How does a small antibody domain hold on to a surface where charged side chains sit right beside greasy ones? That is the problem posed by this site on cytidine deaminase from Eubacteriales. A helix and its neighbouring loops and strand present lysine, arginine, glutamate and aspartate among isoleucine, leucine and alanine, so a binder has to cover nonpolar patches while finding partners for the charges around them.

The target sequence is: MNNIDYKELIKKAIEARALAYVPYSNFRVGAAILTEDNSIYNGCNIENASYGATNCAERTAIFKAVSEGKTKIKAIAVIGRKDEFTYPCGICRQVIAEFADKDTIVILAKNIDEYEVKTLEEILPGAFTQKDLNI

The starting binder, a nanobody of 113 residues, is: EVQLVESGGGVVQPGGSLRLSCVASRISPDDFALAWYRQTPGNQRDWLATIVSGAPPQYADSVKGRFTVSRDNAKNTVYLQMNSLRPEDTALYYCRDEYYDYWGQGTLVTVSS

Predicted structure:
Amino acid sequence: MNNIDYKELIKKAIEARALAYVPYSNFRVGAAILTEDNSIYNGCNIENASYGATNCAERTAIFKAVSEGKTKIKAIAVIGRKDEFTYPCGICRQVIAEFADKDTIVILAKNIDEYEVKTLEEILPGAFTQKDLNI
Amino acid sequence: EVQLVESGGGVVQPGGSLRLSCVASRISPDDFALAWYRQTPGNQRDWLATIVSGAPPQYADSVKGRFTVSRDNAKNTVYLQMNSLRPEDTALYYCRDEYYDYWGQGTLVTVSS
Repeated sequence: MNNIDYKELIKKAIEARALAYVPYSNFRVGAAILTEDNSIYNGCNIENASYGATNCAERTAIFKAVSEGKTKIKAIAVIGRKDEFTYPCGICRQVIAEFADKDTIVILAKNIDEYEVKTLEEILPGAFTQKDLNI
Repeated sequence: EVQLVESGGGVVQPGGSLRLSCVASRISPDDFALAWYRQTPGNQRDWLATIVSGAPPQYADSVKGRFTVSRDNAKNTVYLQMNSLRPEDTALYYCRDEYYDYWGQGTLVTVSS
């Protein structure tokens, strides 16, 4: 935890945003995750003409990591519009929660120098308890 | 503080070419995230092109095929090569640091007969 380079993760998210496939909205989002073994995976949003087939940046990054056998996330950075913090949508928050703990770091960035650090619990309150993990 | 300095603007006839430069201080030559924008009076800045280390350049549809962004591997400099210029390309051209959200002062391009 205390060796997480927030700015490096934000840089990777910015790099991914540059490649976003957004012909319908022109709203580019990038994300980067840090796995438990300190590997970095990034992703951008990938739109589809069919409404339900659009894939968000966070899921793109996470599914790349999971496809390589990395199933534990320590941190995720998200960057969208230059003047706003971009929060993960409800579907993306639920996908993050599958592979992360409630104290997992969520970084909401405007740029490399302007960001807020939150926990997963802070952006998905009340849904992620020990009762949900008793199985 | 990051400083961006654009240059290379001027007056050119329709169909002509110009090459704009953006010199970026305090940014690693191998770690760039820079974009070009332009602005006409009374309008917001329009995105034109982005160049990021490790990724192919991206272009707005309005300039694709006419403009090319590139960088000098040895220097903190990004170029915008503008070909087949049209009167509607007349604008103040800016570079922007995508990592730190800094803008240069702009360089004026005028395309007229």

Every structure and binding outcome described here is a computed prediction, and none has been measured. Residues are numbered sequentially along each chain, without an antibody numbering scheme. Each round edits the running best, initially the starting design, and is judged against it.

Q: The binder's A55, in CDR2, packs against the target's L19. Its Y99, in CDR3, lies against the target's K11, I14 and I112, hydrogen bonds to E15 and pairs backbone to backbone with I112. What is the expected binding outcome of A55→P together with Y99→W?

A: Probably diminished binding, and neither edit is kept. The variant has no reliable placement on the target, so its contacts cannot be read. Proline may constrain CDR2, and tryptophan is bulkier than tyrosine and lacks its hydroxyl, but this round cannot separate the two effects.

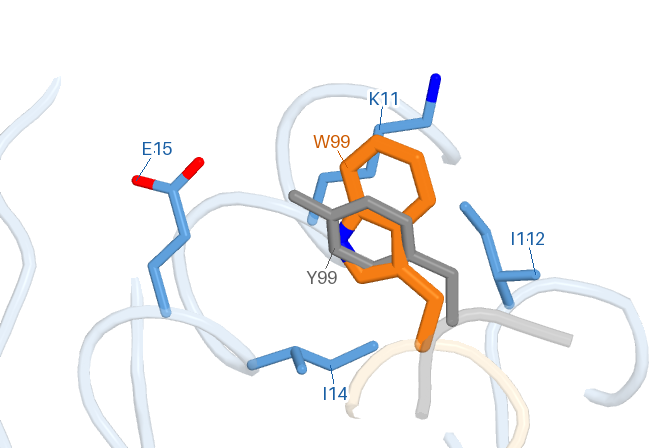
Y99→W beside the target's K11, I14, E15 and I112, with the old side chain gray, the new one orange and target residues blue. Here and below, any dashes link polar atoms that lie close in one sampled model; some don't hold up in repeat predictions, and the text doesn't count them.

Q: The binder's V52, in CDR2, rests on E15 and A18 of the target helix. Would ordering V52→I give me a better binder than I have now?

A: No, the prediction is an equivalent binder, so valine stays. I52 touches E15 but not A18. Elsewhere the binder's Y37 gains a hydrogen bond to the target's R28 and its T50 reaches A18, while its A55 and P56 leave L19. These shifts, along with some reshuffling of like-charge neighbours, appear to cancel.

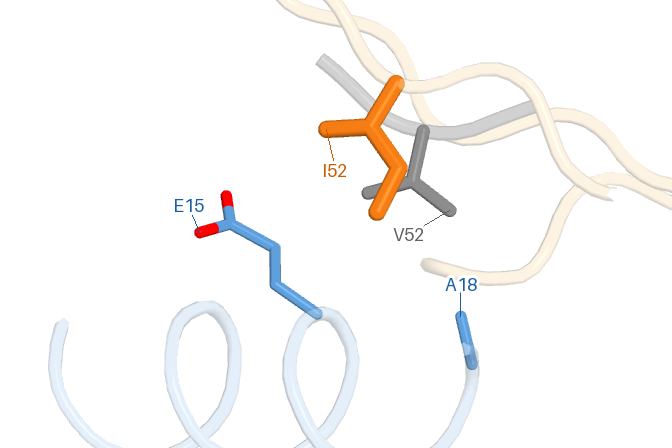
V52→I beside the target's E15 and A18.

Q: The binder's D101, in CDR3, packs against the target's N111 and sits near its E114, another negative charge. Could D101→G cost the binder some of its grip?

A: No, the predicted grip tightens greatly, and this becomes the running best. G101 only grazes the target's D83 and N111, but the framework engages: Y37 hydrogen bonds to the target's R28 and packs on K82, and R45 makes a backbone hydrogen bond to K82. The binder's V52 and A55 lose their packing on the helix. Removing an acid from acidic surroundings, perhaps helped by glycine's flexibility, plausibly lets the nanobody settle differently.

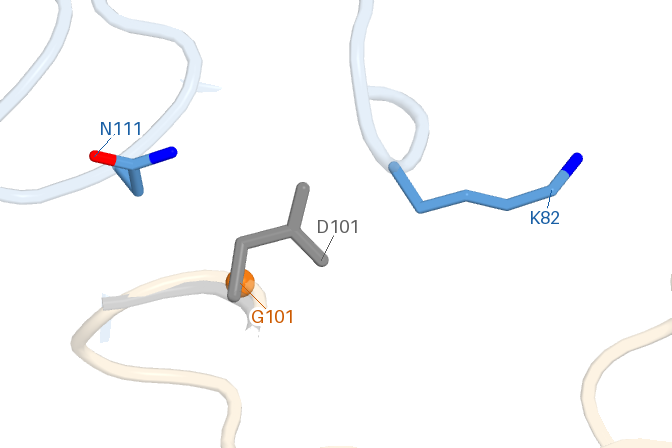
D101→G with the target's K82 and N111.

Q: The binder's Q58, in CDR2, now lies against the target's L19. What is the expected binding outcome of Q58→W?

A: Probably much diminished binding, so glutamine stays. No dependable complex emerges. Tryptophan might seem a natural partner for leucine, but its rigid double ring may not fit where a slender glutamine does.

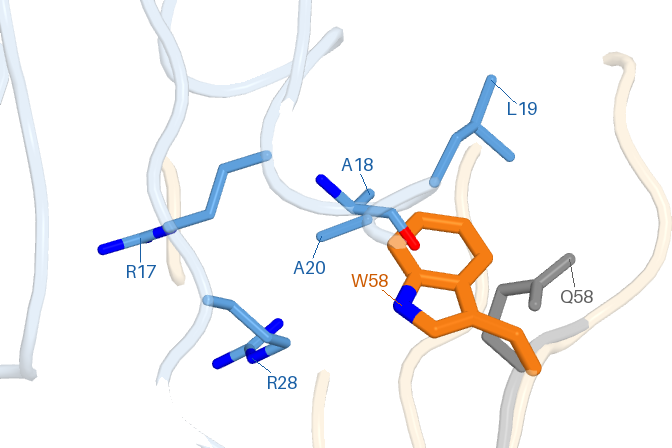
Q58→W laid onto the earlier design's pose, with the target's R17, A18, L19, A20 and R28.

Q: In the running best, the binder's Y99 covers the target's K11, I14, E15 and I112, with hydrogen bonds to E15 and the I112 backbone. Would ordering Y99→L give me a better binder?

A: No, it is predicted to be a far worse binder, and the edit is dropped. L99 retains the backbone bond to I112 but packs only against I14, and the bond to E15 is gone. The binder's V52 regains A18, to little avail. Being hydrophobic is apparently not enough here: tyrosine offers both a broad ring and a polar tip.

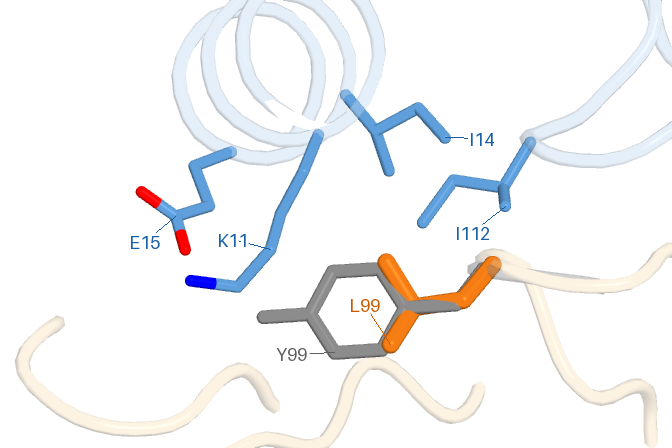
Y99→L among the target's K11, I14, E15 and I112.

Q: The binder's D31, in CDR1, forms a salt bridge with the target's K11 but lies near the like-charged E15, while its Q58 touches L19. Could D31→K together with Q58→R cost the binder some grip?

A: Yes, the modelled grip loosens, and both edits are discarded. K31 bridges to E15 and packs on K11, but now sits near the target's positive K12. R58 stays against L19 and hydrogen bonds to its backbone, and the binder's V52 and A55 return to the helix. Reversing the charge at 31 seems to trade one repulsion for another, though the contacts do not show which edit causes the loss.

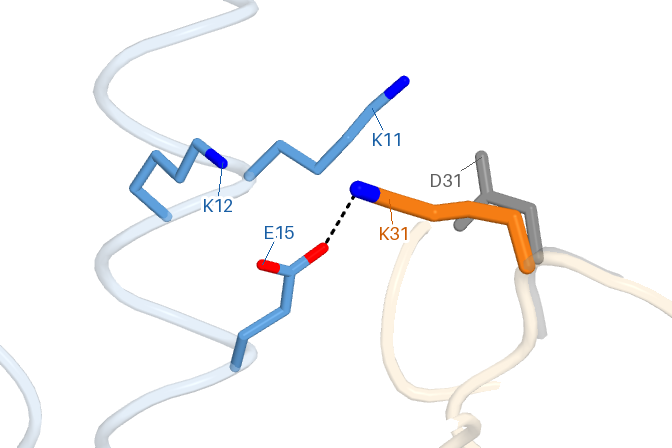
D31→K near the target's K11, K12 and E15.

Q: The binder's V52 now only brushes the target's A18. What is the expected binding outcome of V52→L?

A: Probably improved binding, and L52 joins G101 in the running best. Leucine packs against the target's E15. Its longer reach may close a gap to the helix, since even a glutamate has a nonpolar stem to lean on. Isoleucine also touched E15 without a gain, though before D101→G, so the benefit may depend on the rest of the design.

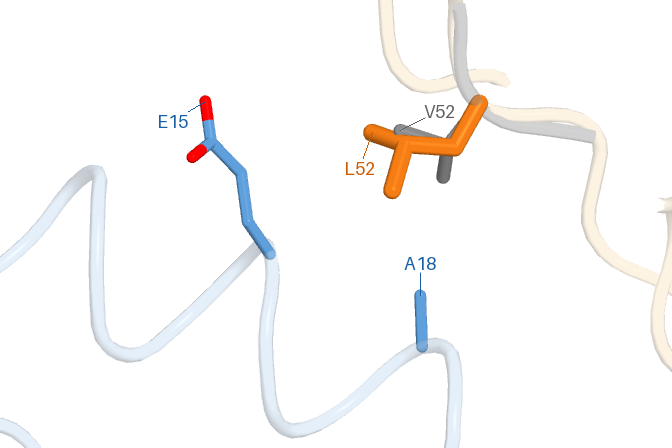
V52→L beside the target's E15 and A18.

Q: The binder's Q58 still packs against the target's L19. Would ordering Q58→K give me a better binder?

A: No, the forecast is a far worse binder with no well-defined position on the target, so Q58 remains. A positive charge near the target's R17 and R28 could be unwelcome. Yet arginine at 58, alongside D31→K, did retain a bound pose, so charge alone is an incomplete explanation.

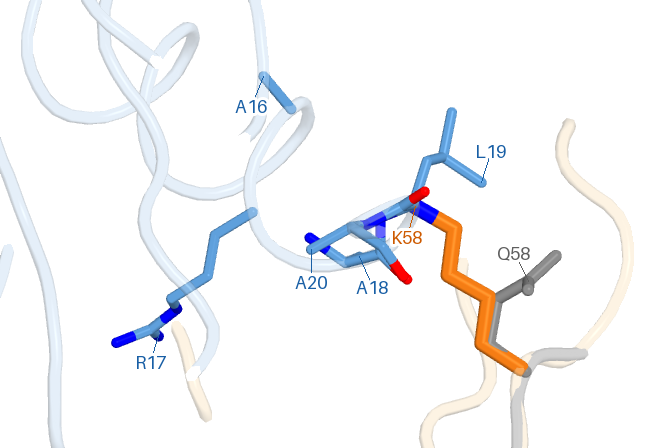
Q58→K laid onto the earlier design's pose, with the target's A16, R17, A18, L19 and A20.

Q: The binder's L52 leans on the target's E15. Could L52→E cost the binder some grip?

A: Yes, the predicted grip loosens sharply, and leucine is kept. The variant finds no trustworthy pose. The likely reason is that it puts one carboxylate against another, at a position where the tolerated side chains have all been nonpolar.

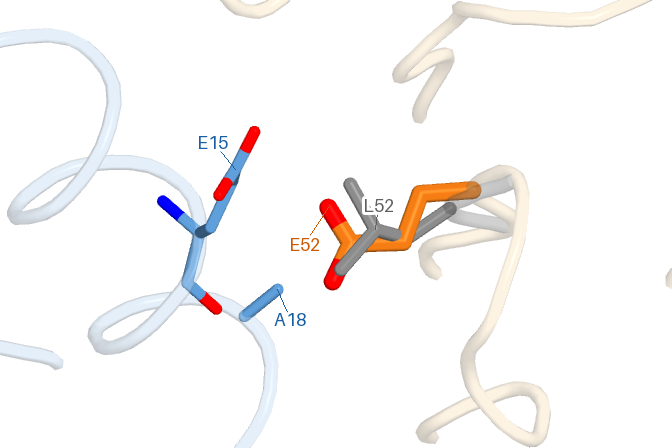
L52→E laid onto the earlier design's pose, with the target's E15 and A18.

Q: The binder's T50, in CDR2, touches the target's A18 and hydrogen bonds to R28. Its Y99 still spans K11, I14, E15 and I112. What is the expected binding outcome of T50→D together with Y99→M?

A: Probably much diminished binding, and neither edit is carried forward. No convincing complex is found. Aspartate could in principle pair with R28, but it would also press a charge against A18, while methionine lacks tyrosine's ring and hydroxyl. The leucine result makes position 99 a suspect without clearing T50→D.

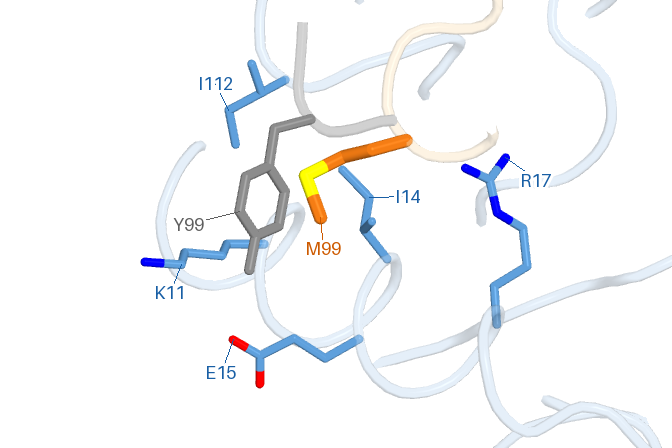
Y99→M with the target's K11, I14, E15, R17 and I112.

Q: The binder's Y100, in CDR3, lies across the target's I112 and D113. Would ordering Y100→P give me a better binder?

A: No, a far worse binder is expected, and Y100 stays. The placement on the target becomes uncertain. Proline removes the aromatic surface and the backbone NH, and it restricts the chain right beside Y99's backbone bond to I112. Any of these could unseat CDR3.

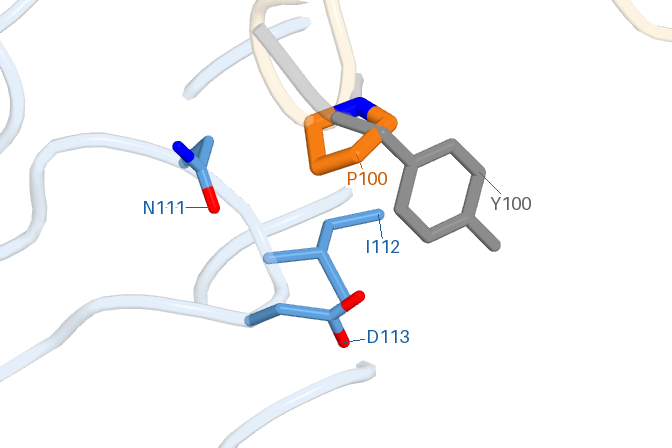
Y100→P laid onto the earlier design's pose, with the target's N111, I112 and D113.

Q: Neither the binder's A33, in CDR1, nor its A55 makes steady contact with the target in the running best. Could A33→V together with A55→Y cost the binder some grip?

A: No, the computed grip tightens, and both edits enter the running best. Y55 packs against the target's L19 and V33 lightly touches E15 and A18, while the binder's L52 eases off E15. A ring covering an exposed leucine is a plausible gain, as is a little extra filling at 33, but neither edit is tested alone.

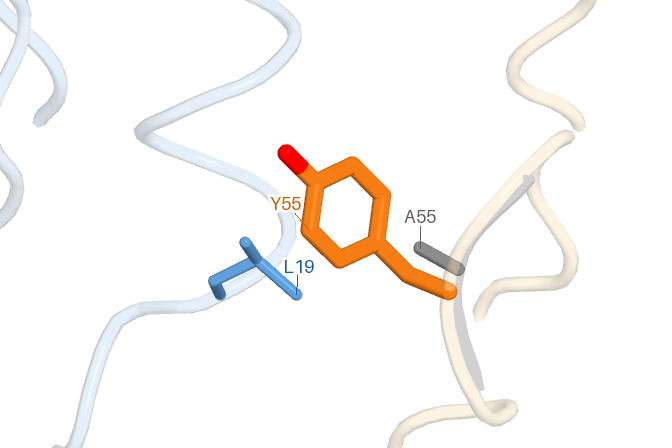
A55→Y beside the target's L19.

Q: The binder's V33 just reaches the target's E15 and A18. What is the expected binding outcome of V33→Y?

A: Probably much diminished binding, so valine stays. Y33 packs against the target's I14 and A18 and hydrogen bonds to the backbone of both, and the binder's L52 regains E15. These added contacts do not explain the loss. Perhaps a large ring crowds a space that suits alanine or valine.

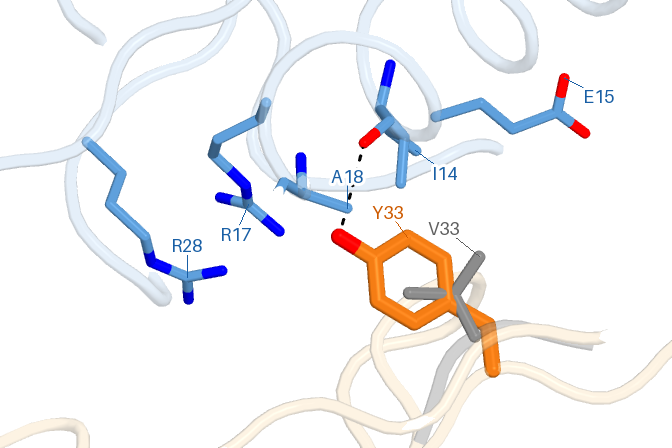
V33→Y with the target's I14, E15, R17, A18 and R28.

Q: The binder's L52 now makes only glancing contact with the target's E15, A18 and L19. Would ordering L52→I give me a better binder?

A: No, the model suggests an equivalent binder, so leucine is retained. I52 packs against E15 and A18 with no net benefit. In this setting the two similarly sized nonpolar side chains seem interchangeable.

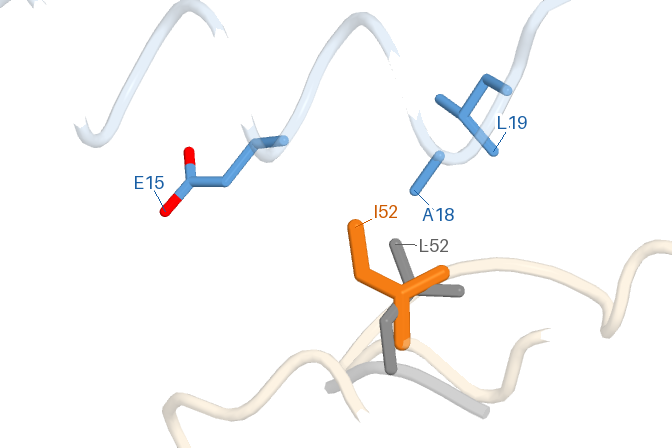
L52→I beside the target's E15, A18 and L19.

Q: The binder's Y99 keeps its packing on the target's K11, I14, E15 and I112, and its bonds to E15 and the I112 backbone. Could Y99→G cost the binder some grip?

A: Yes, the predicted grip loosens severely, and tyrosine stays. The variant has no credible bound pose. Glycine could still make a backbone bond, so the loss points to the side chain, as it did with leucine, though added loop flexibility may contribute.

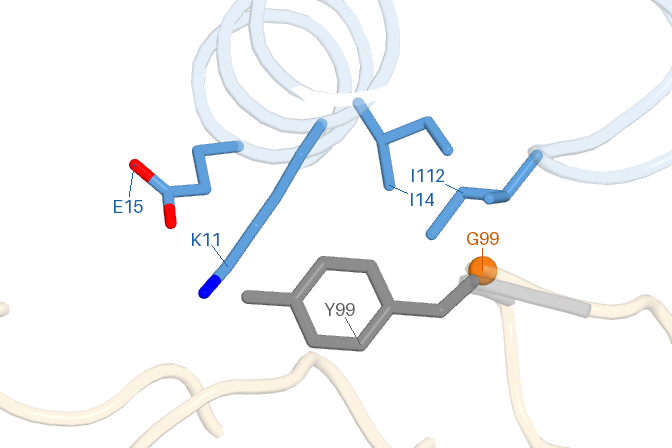
Y99→G among the target's K11, I14, E15 and I112.

The best design overall carries A33→V, V52→L, A55→Y and D101→G. It is predicted to bind far better than the start, with a confidently modelled interface.

Its sequence is: EVQLVESGGGVVQPGGSLRLSCVASRISPDDFVLAWYRQTPGNQRDWLATILSGYPPQYADSVKGRFTVSRDNAKNTVYLQMNSLRPEDTALYYCRDEYYGYWGQGTLVTVSS

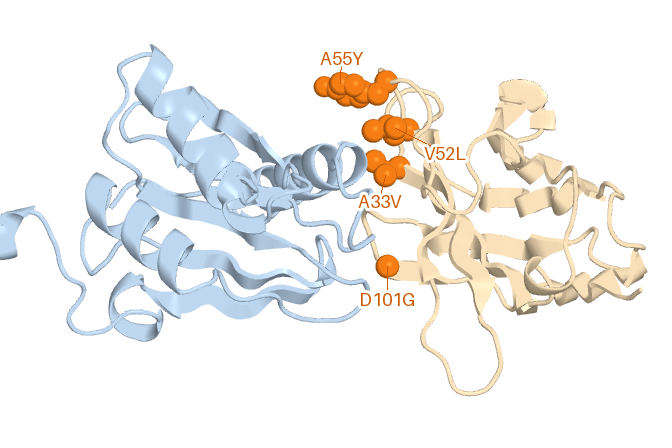
The whole final complex, with the target pale blue, the binder pale orange and the side chains that differ from the start as orange spheres.

So what does this target want from a binder? The predictions favor a CDR3 anchored by tyrosine at 99, bridging the target's helix and I112 while hydrogen bonding to E15. Beside it, Y100 covers the target's I112 and D113, E98 forms salt bridges with R17 and R28, and R96 forms one with D83. At 101, glycine is strongly preferred to aspartate.

Along the helix, the predictions favor leucine or isoleucine at binder position 52, and a small valine at 33 combined with tyrosine at 55. Y55 and Q58 both lie against the target's L19, and D31 pairs with K11. The binder's T50, Y37 and W47 meet the target's R28, while Y37, Q44, R45 and W103 gather around K82. These framework contacts are part of the modelled interface, though no edit tests them.

The predictions argue against replacing Y99, and against proline at 100, an acid at 52 or 101, tyrosine at 33, and tryptophan or lysine at 58. They favor side chains that suit the local space and charge, and extra contacts alone do not guarantee better predicted binding.